# Fitting a minibinder to an IrrE-like domain

The surface this binder covered was a patchwork of helices and loops, with a hydrophobic stretch bordered by polar and charged side chains. It belonged to an IrrE N-terminal-like domain-containing protein from Alphaproteobacteria.

Target sequence: MARLSIPQLPPYAAEAIARHQVEAPVKLGAIANDLGVKVVISDLPLAVSGMLVLDKDDRQTWTIKVNRHEHRNRQRFTIAHEIAHYVLHRDVIGNELVDDTFYRSGLSERREYEANALAAEILMPWHLITQLMRNGERDVDKLAEALQVSPAAMNIRLGVLT

Starting minibinder, 92 residues long: NEELEILVYKFFFIAMEYDYLILDAREGKISKEEARKKLKEIQEAQEKTFKKFNEALKKIKGEEKEKYKKVGENIKKLFKKQAEEMEEVLKQ

This is the structural model for those sequences.
């Protein structure tokens, strides 16, 4: 089901995301900024892709920490994934969530798939894919390059999620 | 079909992780031994996910079934290409 589509999110999240999905590549830092979420590139253990952490002092500000040692497009997926957790799962995270390199955390498999599905909607919105194709770009590798995602992810988005 | 859609998102994740494993191994960020260990985890996830996918396919019929059969074929082609790339990297 498409229950994780951007328009079906709470208005604050839908607006923050949609505002920055006007052109490729999607500006994840701007989305996070509009949500009031900090993004920090950090030295994390090699087994950790990212973290979503609540500030202990103000107990209101969330920070996404992204592993400095990962490729930029993986860092982008991590940010989108943690934005999805921020939007969908704050009520079950407590004070922090740690995602390993396979995006496994203390959350259920269902919730991790929800975060991945929303991350795909954030990074590869169909209206941008359609726009790129109308402008003549049909090569999967070129589409992945324009949206700054992995070619394998783009392949599945196009061949499966259409 | 919700079950098949969820499984497709799982394939999405697995394929993305495979791309990044290949890059990490090619750039020398992980040892070949470590890469083989992570590859085994990916292969197990692929097998488990295809098993569930094929079982879910048996529950549907007609055009929807043919659509998802083609989806599965495309995913297998992608994973085969990734496996060939990974084999080449591990030979180095």
């Amino acid at each position: 089901m498409a229950r994780l589509s951007i328009p079906q999110l709470p208005p604050y999240a839908a607006e923050a995301i949609a505002r920055h999905q006007v052109e490729a590549p999607v500006k994840l830092g701007a989305i996070a900024n509009d949500l009031g979420v900090k993004v920090v590139i950090s030295d994390l253990p090699l087994a950790v892709s990212g973290m979503l952490v609540l500030d202990k002092d103000d107990r209101q500000t969330w920070t996404i920490k992204v592993n400095r040692h990962e490729h930029r497009n993986r860092q982008r997926f991590t940010i989108a994934h943690e934005i999805a957790h921020y939007v969908l799962h704050r009520d079950v995270i407590g004070n922090e969530l740690v995602d390993d390199t396979f995006y496994r955390s203390g959350l259920s498999e269902r919730r991790e798939y929800e975060a991945n599905a929303l991350a795909a909607e954030i990074l590869m919105p169909w209206h941008l894919i359609t726009q790129l194709m109308r402008n003549g770009e049909r090569d999967v590798d070129k589409l992945a390059e324009a949206l700054q995602v992995s070619p394998a992810a783009m392949n599945i988005r196009l061949g499966v999620l259409t | 079909n919700e079950e098949l859609e969820i499984l497709v998102y799982k394939f999405f994740f697995i394929a993305m992780e495979y791309d990044y494993l290949i890059l990490d191994a090619r750039e020398g960020k992980i040892s070949k031994e470590e890469a083989r260990k992570k590859l085994k985890e990916i292969q197990e996830a692929q097998e488990k996910t295809f098993k569930k996918f094929n079982e879910a396919l048996k529950k549907i019929k007609g055009e929807e079934k043919e659509k998802y059969k083609k989806v599965g074929e495309n995913i297998k082609k992608l994973f085969k290409k990734q496996a060939e790339e990974m084999e080449e990297v591990l030979k180095q």

The binder's first helix supplied most of the interface, with smaller contributions from the second and third. All structures here were modeled, so every effect on binding is a prediction rather than a measurement. A script chose the changes to the binder, and each mutant was built from, and compared with, the best design so far.

## The two ends of the first helix

Glu27→Lys reversed a charge at the far end of the first helix, where the glutamate only grazed target His71. The mutant scored about level with the starting design and was set aside. Lysine made the same glancing contact, suggesting that charge mattered little here.

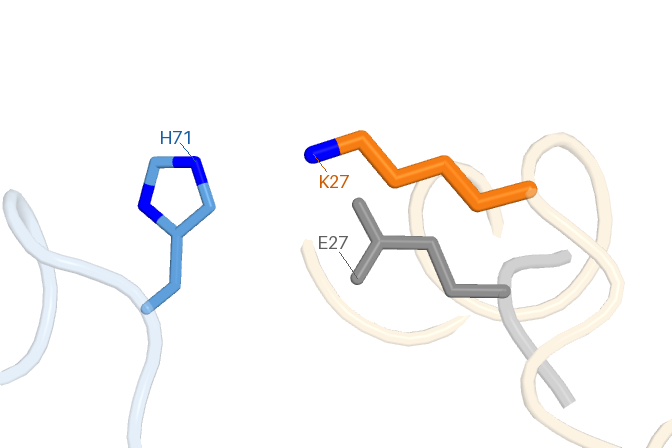
Glu27→Lys beside target His71, with the old side chain in gray, the new one in orange and the target in blue. Each close-up shows one of several predicted models, with close polar atoms joined by dashes; the text counts only contacts that most of the models share.

At the helix's other end, Glu5→Ile replaced a glutamate that brushed target Met1. This mutant was predicted to bind better and became the best design so far. Isoleucine settled against target Ala2, probably offering the target's N-terminus a more suitable nonpolar surface.

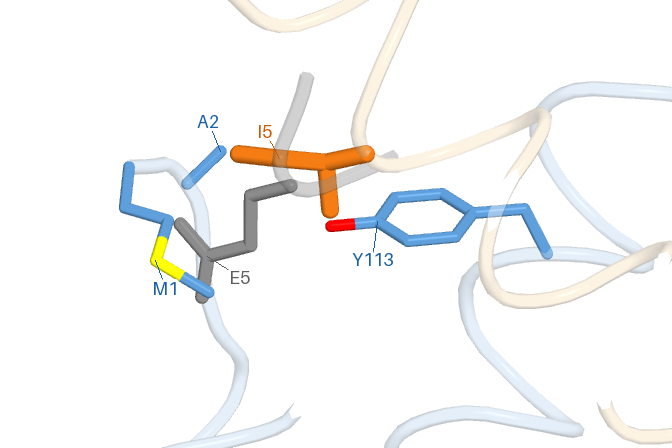
Glu5→Ile with target Met1, Ala2 and Tyr113.

## Around the target's Arg74 and Ser150

In Glu17→Asn + Lys65→Leu + Asn74→Ile, the glutamate had formed a salt bridge with target Arg74 and touched target Thr101 and Phe102. The other two residues, on the third helix, had no lasting partners on the target. The combination outperformed the best design so far in silico and was kept.

Binder Asn17 hydrogen-bonded to target Arg74 and the Thr101 backbone while staying against Phe102, though binder Glu41 and Ile42 lost touch with that ring. Binder Ile74 reached target Gly159 and Val160, and Leu65 stayed out of the interface. The amide, which can both donate and accept hydrogen bonds, may have helped, as may the added hydrophobic contact.

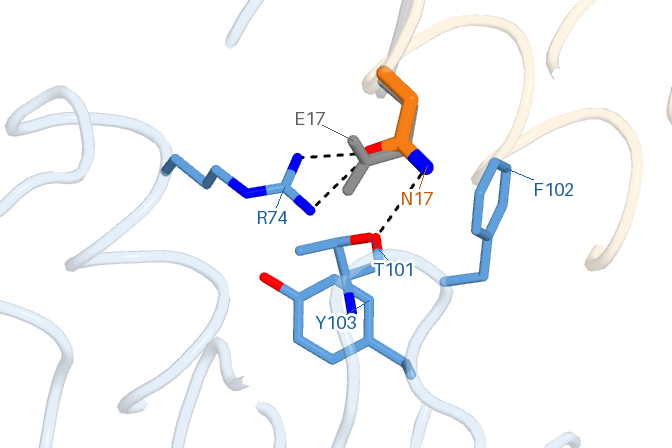
Glu17→Asn with target Arg74, Thr101, Phe102 and Tyr103.

Asp19→Gly + Tyr20→Asn + Val71→Ala shortened three side chains. The aspartate had hydrogen-bonded to target Ser150 and the Ala152 backbone, the tyrosine had lain across target His71, Asn73, Arg74 and Ser150, and the third-helix valine had touched target Val160. The mutant scored far below the best design so far. Glycine made no lasting contact, asparagine retained only target Arg74, and alanine still reached target Val160. The first-helix losses seemed the likeliest cause.

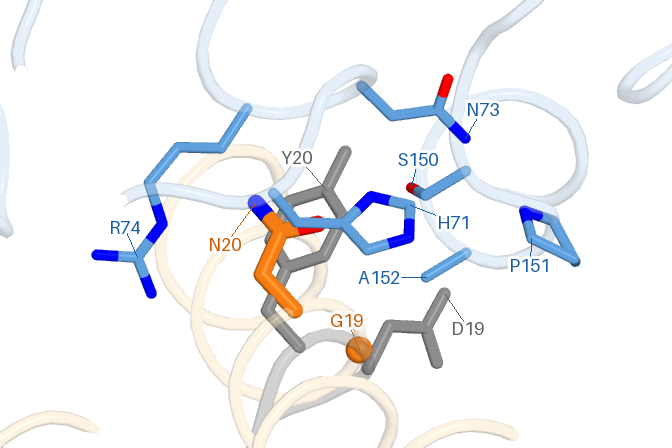
Asp19→Gly + Tyr20→Asn with target His71, Asn73, Arg74, Ser150 and Ala152.

Asp19→Ser changed only the aspartate bonded to target Ser150 and Ala152. Predicted binding was far worse. Serine merely skimmed both partners. A carboxylate suits the exposed backbone NH groups at the start of a helix, where target Ala152 sat, and a short, neutral hydroxyl was probably a poor substitute.

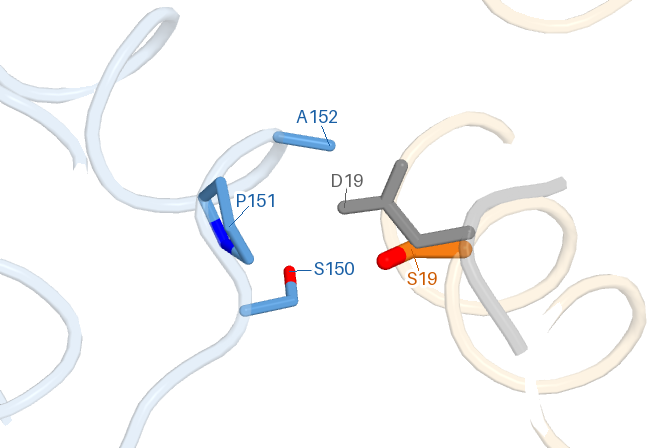
Asp19→Ser with target Ser150, Pro151 and Ala152.

Farther along the helix, Asp24→Leu replaced a residue hydrogen-bonded to target His71. This mutant underperformed in silico by a wide margin. Leucine found no stable partner, so the likely cost was trading a polar interaction for an unused hydrophobic group.

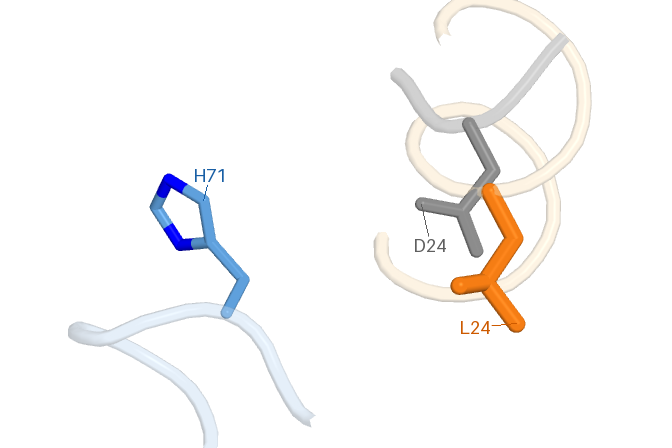
Asp24→Leu beside target His71.

Glu34→Arg altered a second-helix residue that had no regular contact with the target. Predicted binding was essentially unchanged, and the glutamate stayed. Arginine did reach target Leu46, but this outlying contact apparently added little.

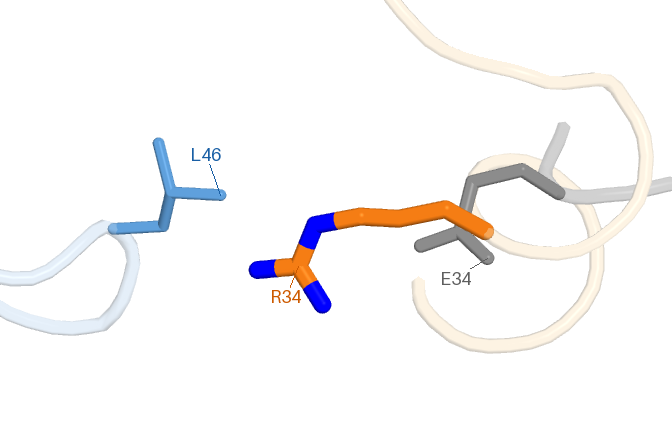
Glu34→Arg beside target Leu46.

Asp19→Trp put a large aromatic group in place of the aspartate bonded to target Ser150 and Ala152. The mutant scored far below the best design so far. Tryptophan rested against target Ser150 and Pro151 without hydrogen-bonding, and binder Leu78 lost contact with target Ala152. Bulk seemed no better a replacement for the carboxylate than serine had been.

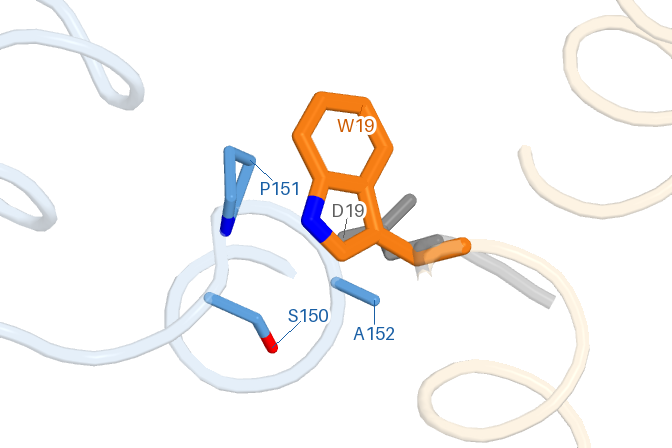
Asp19→Trp with target Ser150, Pro151 and Ala152.

## The hydrophobic center and its border

Asn1→Ser + Val8→Thr + Met16→Gln changed the binder's first residue, which grazed target Met1, a valine against target Val160, and a methionine against target Phe77 and Ala153. The mutant was predicted to bind better, and all three changes were carried forward.

Serine had no lasting contact, threonine only brushed target Val160 and Leu161, and glutamine kept methionine's partners. Binder Phe12 also gained contact with target Ala120. Better seating of that ring was one possible explanation, but no single change could be credited.

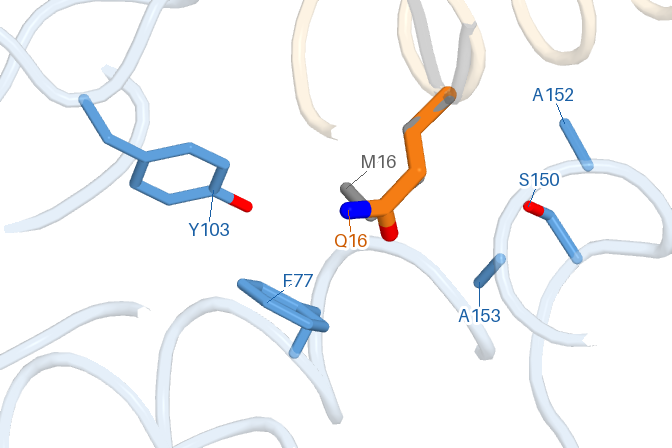
Met16→Gln with target Phe77, Tyr103, Ser150, Ala152 and Ala153.

Phe12→Tyr added a hydroxyl to the ring nestled among target Phe77, Ala120, Met124, Ala153, Ile156 and Leu161. It underperformed the best design so far in silico. Tyrosine lost target Ala120 but kept the other neighbors. Its hydroxyl was probably costly to bury among such nonpolar side chains.

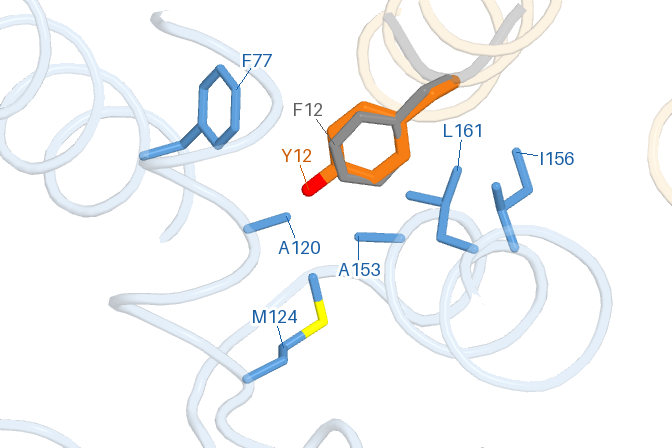
Phe12→Tyr among target Phe77, Ala120, Met124, Ala153, Ile156 and Leu161.

Glu2→Leu + Phe12→Val + Ile14→Lys replaced the same ring, along with a glutamate salt-bridged to target Arg110 and an isoleucine touching target Phe102. The mutant was predicted to bind far worse. Leucine met target Tyr113 instead, valine reached only target Ile156, and lysine found no partner. Binder Asp19 also lost its hydrogen bond to target Ser150. An underfilled hydrophobic pocket was a plausible contributor, though the losses could not be separated.

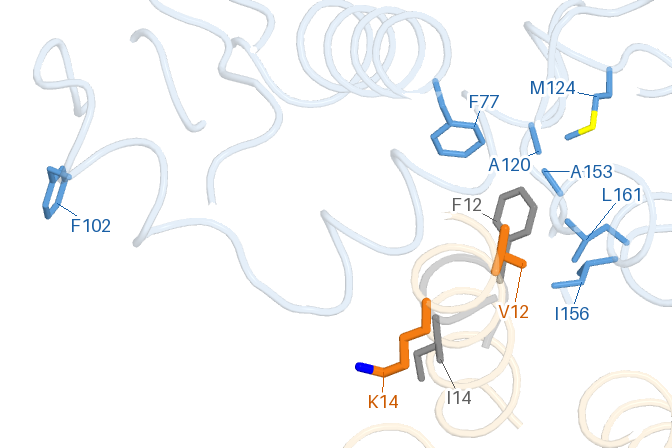
Phe12→Val + Ile14→Lys with target residues including Phe77, Phe102, Met124 and Ile156.

Lys10→Tyr + Asn17→Ser + Leu23→His involved a lysine salt-bridged to target Glu109, the asparagine beside target Arg74, Thr101 and Phe102, and a leucine against target His71. It scored below the best design so far. Tyrosine touched target Glu109 without a salt bridge, serine kept the hydrogen bonds but lost target Phe102, and histidine still met target His71. Hydrogen bonds from binder Asp19 to target Ser150 and from binder Tyr20 to the target's Arg74 backbone also disappeared. Several modest losses may have added up.

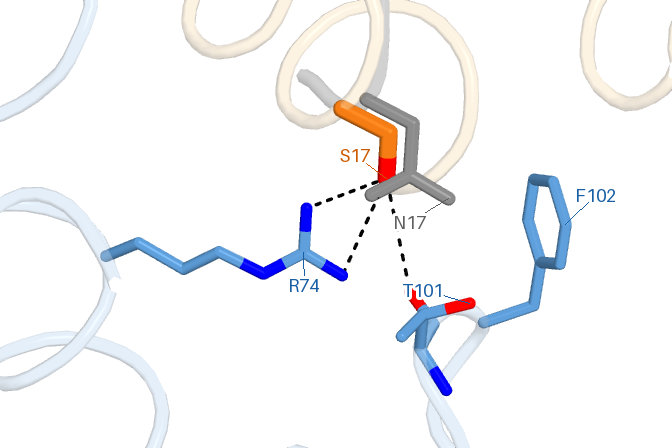
Asn17→Ser with target Arg74, Thr101 and Phe102.

Phe13→Asn placed a small amide where a ring had touched target Phe77, Tyr103 and Asn116. The mutant outperformed its parent in silico and became the best design so far. Asparagine stayed against target Tyr103 and hydrogen-bonded to the backbone of target Phe102. Despite its aromatic side chains, this target loop apparently favored a polar partner for its backbone.

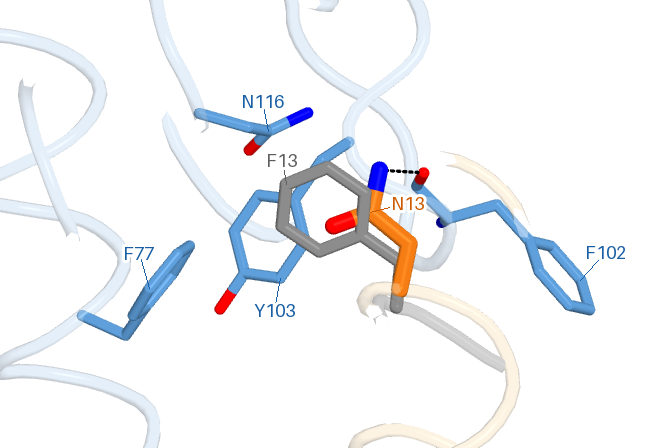
Phe13→Asn with target Phe77, Phe102, Tyr103 and Asn116.

## The supporting helices and the rim

Lys38→Gln removed a second-helix charge that had no persistent contact with the target. The mutant scored about the same and was not kept. Glutamine also stayed clear of the target, which probably explained the indifference.

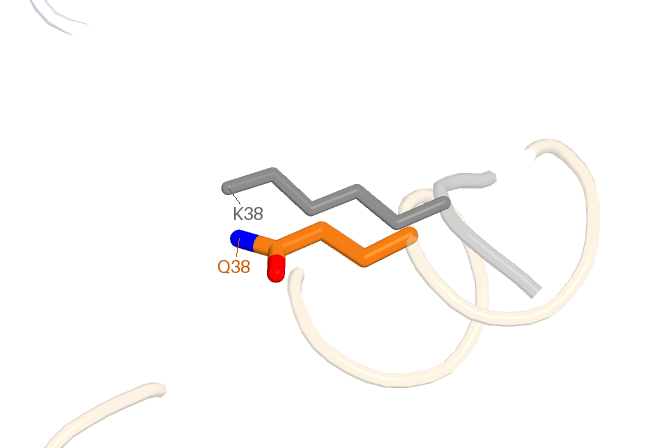
Lys38→Gln, with no target residue near enough to draw.

Asp19→Ser + Asp24→Leu + Glu41→Lys revisited two changes in a new background. By now, binder Asp19 touched target Ser150 but hydrogen-bonded only to the target's Ala152 backbone, while binder Asp24 and Glu41 had no stable partners. The mutant was predicted to bind worse.

Serine skimmed target Ser150, Pro151 and Ala152, leucine remained unengaged, and lysine grazed target Phe102. The penalty was milder than either repeated change had caused alone, perhaps because the aspartates now had less hydrogen bonding to lose, although the lysine could also have played a part.

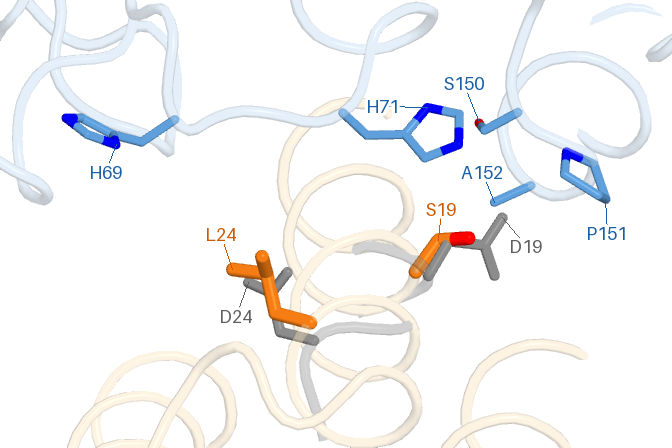
Asp19→Ser + Asp24→Leu with target His69, His71, Ser150, Pro151 and Ala152.

Glu34→Arg + Lys52→Arg + Lys67→Tyr changed residues on the second and third helices, none in regular contact with the target. The mutant performed about as well in silico as the best design so far, which stayed in place. Binder Arg34 touched target Leu46, binder Arg52 formed a salt bridge with target Glu109, and binder Tyr67 hydrogen-bonded to the target's Val160 backbone. These gains may have been offset, since binder Glu3 came near the like-charged target Glu109 and binder Leu78 lost target Asn155.

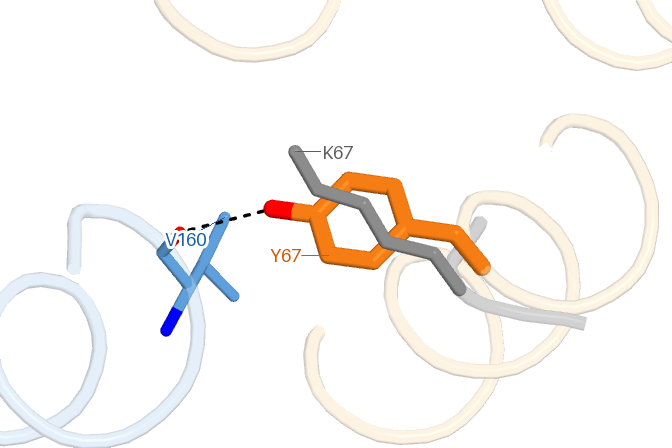
Lys67→Tyr beside target Val160.

In Ala15→Ile + Leu23→Lys + Val71→Tyr, the alanine had lightly touched target Ala152 and Ile156, the leucine had leaned on target His71, and the valine on target Val160. The mutant scored far below the best design so far. Isoleucine made fuller contact with alanine's neighbors and lysine stayed by target His71, but tyrosine lost target Val160. Binder Tyr9 and Phe12 both lost target Leu161, and the phenylalanine also lost target Ala120. The added bulk may have levered the binder away from the hydrophobic center.

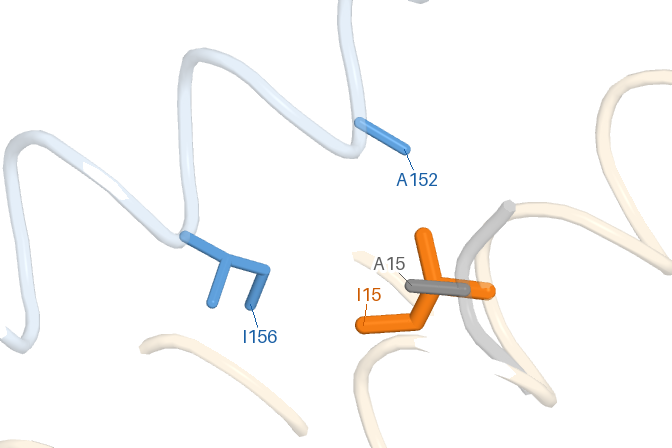
Ala15→Ile with target Ala152 and Ile156.

Glu2→Asp shortened the acidic side chain paired with target Arg110. Predicted binding hardly moved, and glutamate was retained. Aspartate preserved the salt bridge, suggesting that either length served at this edge.

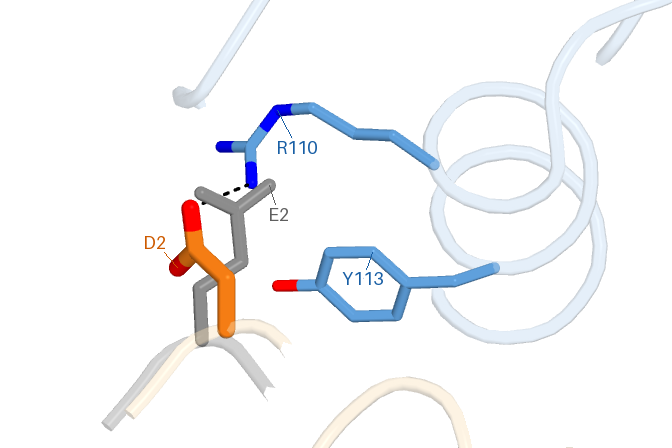
Glu2→Asp with target Arg110 and Tyr113.

## The whole interface

The best design overall was the one reached with Phe13→Asn, and it was predicted to bind far better than the start, with a confidently modeled interface. It carried Asn1→Ser + Glu5→Ile + Val8→Thr + Phe13→Asn + Met16→Gln + Glu17→Asn + Lys65→Leu + Asn74→Ile.

Final sequence: SEELIILTYKFFNIAQNYDYLILDAREGKISKEEARKKLKEIQEAQEKTFKKFNEALKKIKGEELEKYKKVGEIIKKLFKKQAEEMEEVLKQ

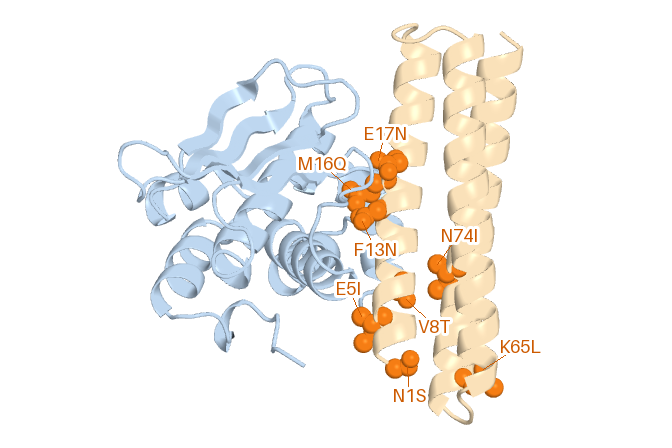
The final complex, with the target in pale blue, the binder in pale orange and side chains that differ from the start as orange spheres.

Against this target, the predictions favored a hydrophobic anchor flanked by well-placed polar groups. Binder Phe12 filled the pocket around target Phe77, Met124 and Ile156, with binder Tyr9 alongside. Isoleucine beat glutamate at binder position 5 and ended up against target Met1 and Tyr113. On the third helix, the aliphatic Val71, Ile74 and Leu78 covered the target helix running from Ala152 to Val160.

Around that center, the models favored binder Asn13 for the target's Phe102 backbone and binder Asp19 for its Ala152 backbone. Binder Gln16, Asn17 and Tyr20 belonged to the favored design too, but were only tested alongside other changes. At the rim, an acid at binder position 2 and lysine at 10 complemented target Arg110 and Glu109. Aspartate was preferred to leucine at binder position 24, even though its contact did not persist.

The predictions argued against replacing binder Asp19 and against adding a hydroxyl to Phe12. Combined changes also warned, less directly, against shrinking binder positions 12 and 20 or crowding 15 and 71. Extra contacts on the outskirts brought no clear predicted gain, so the priority was to keep the central ring seated and give the nearby target backbone its hydrogen-bonding partners.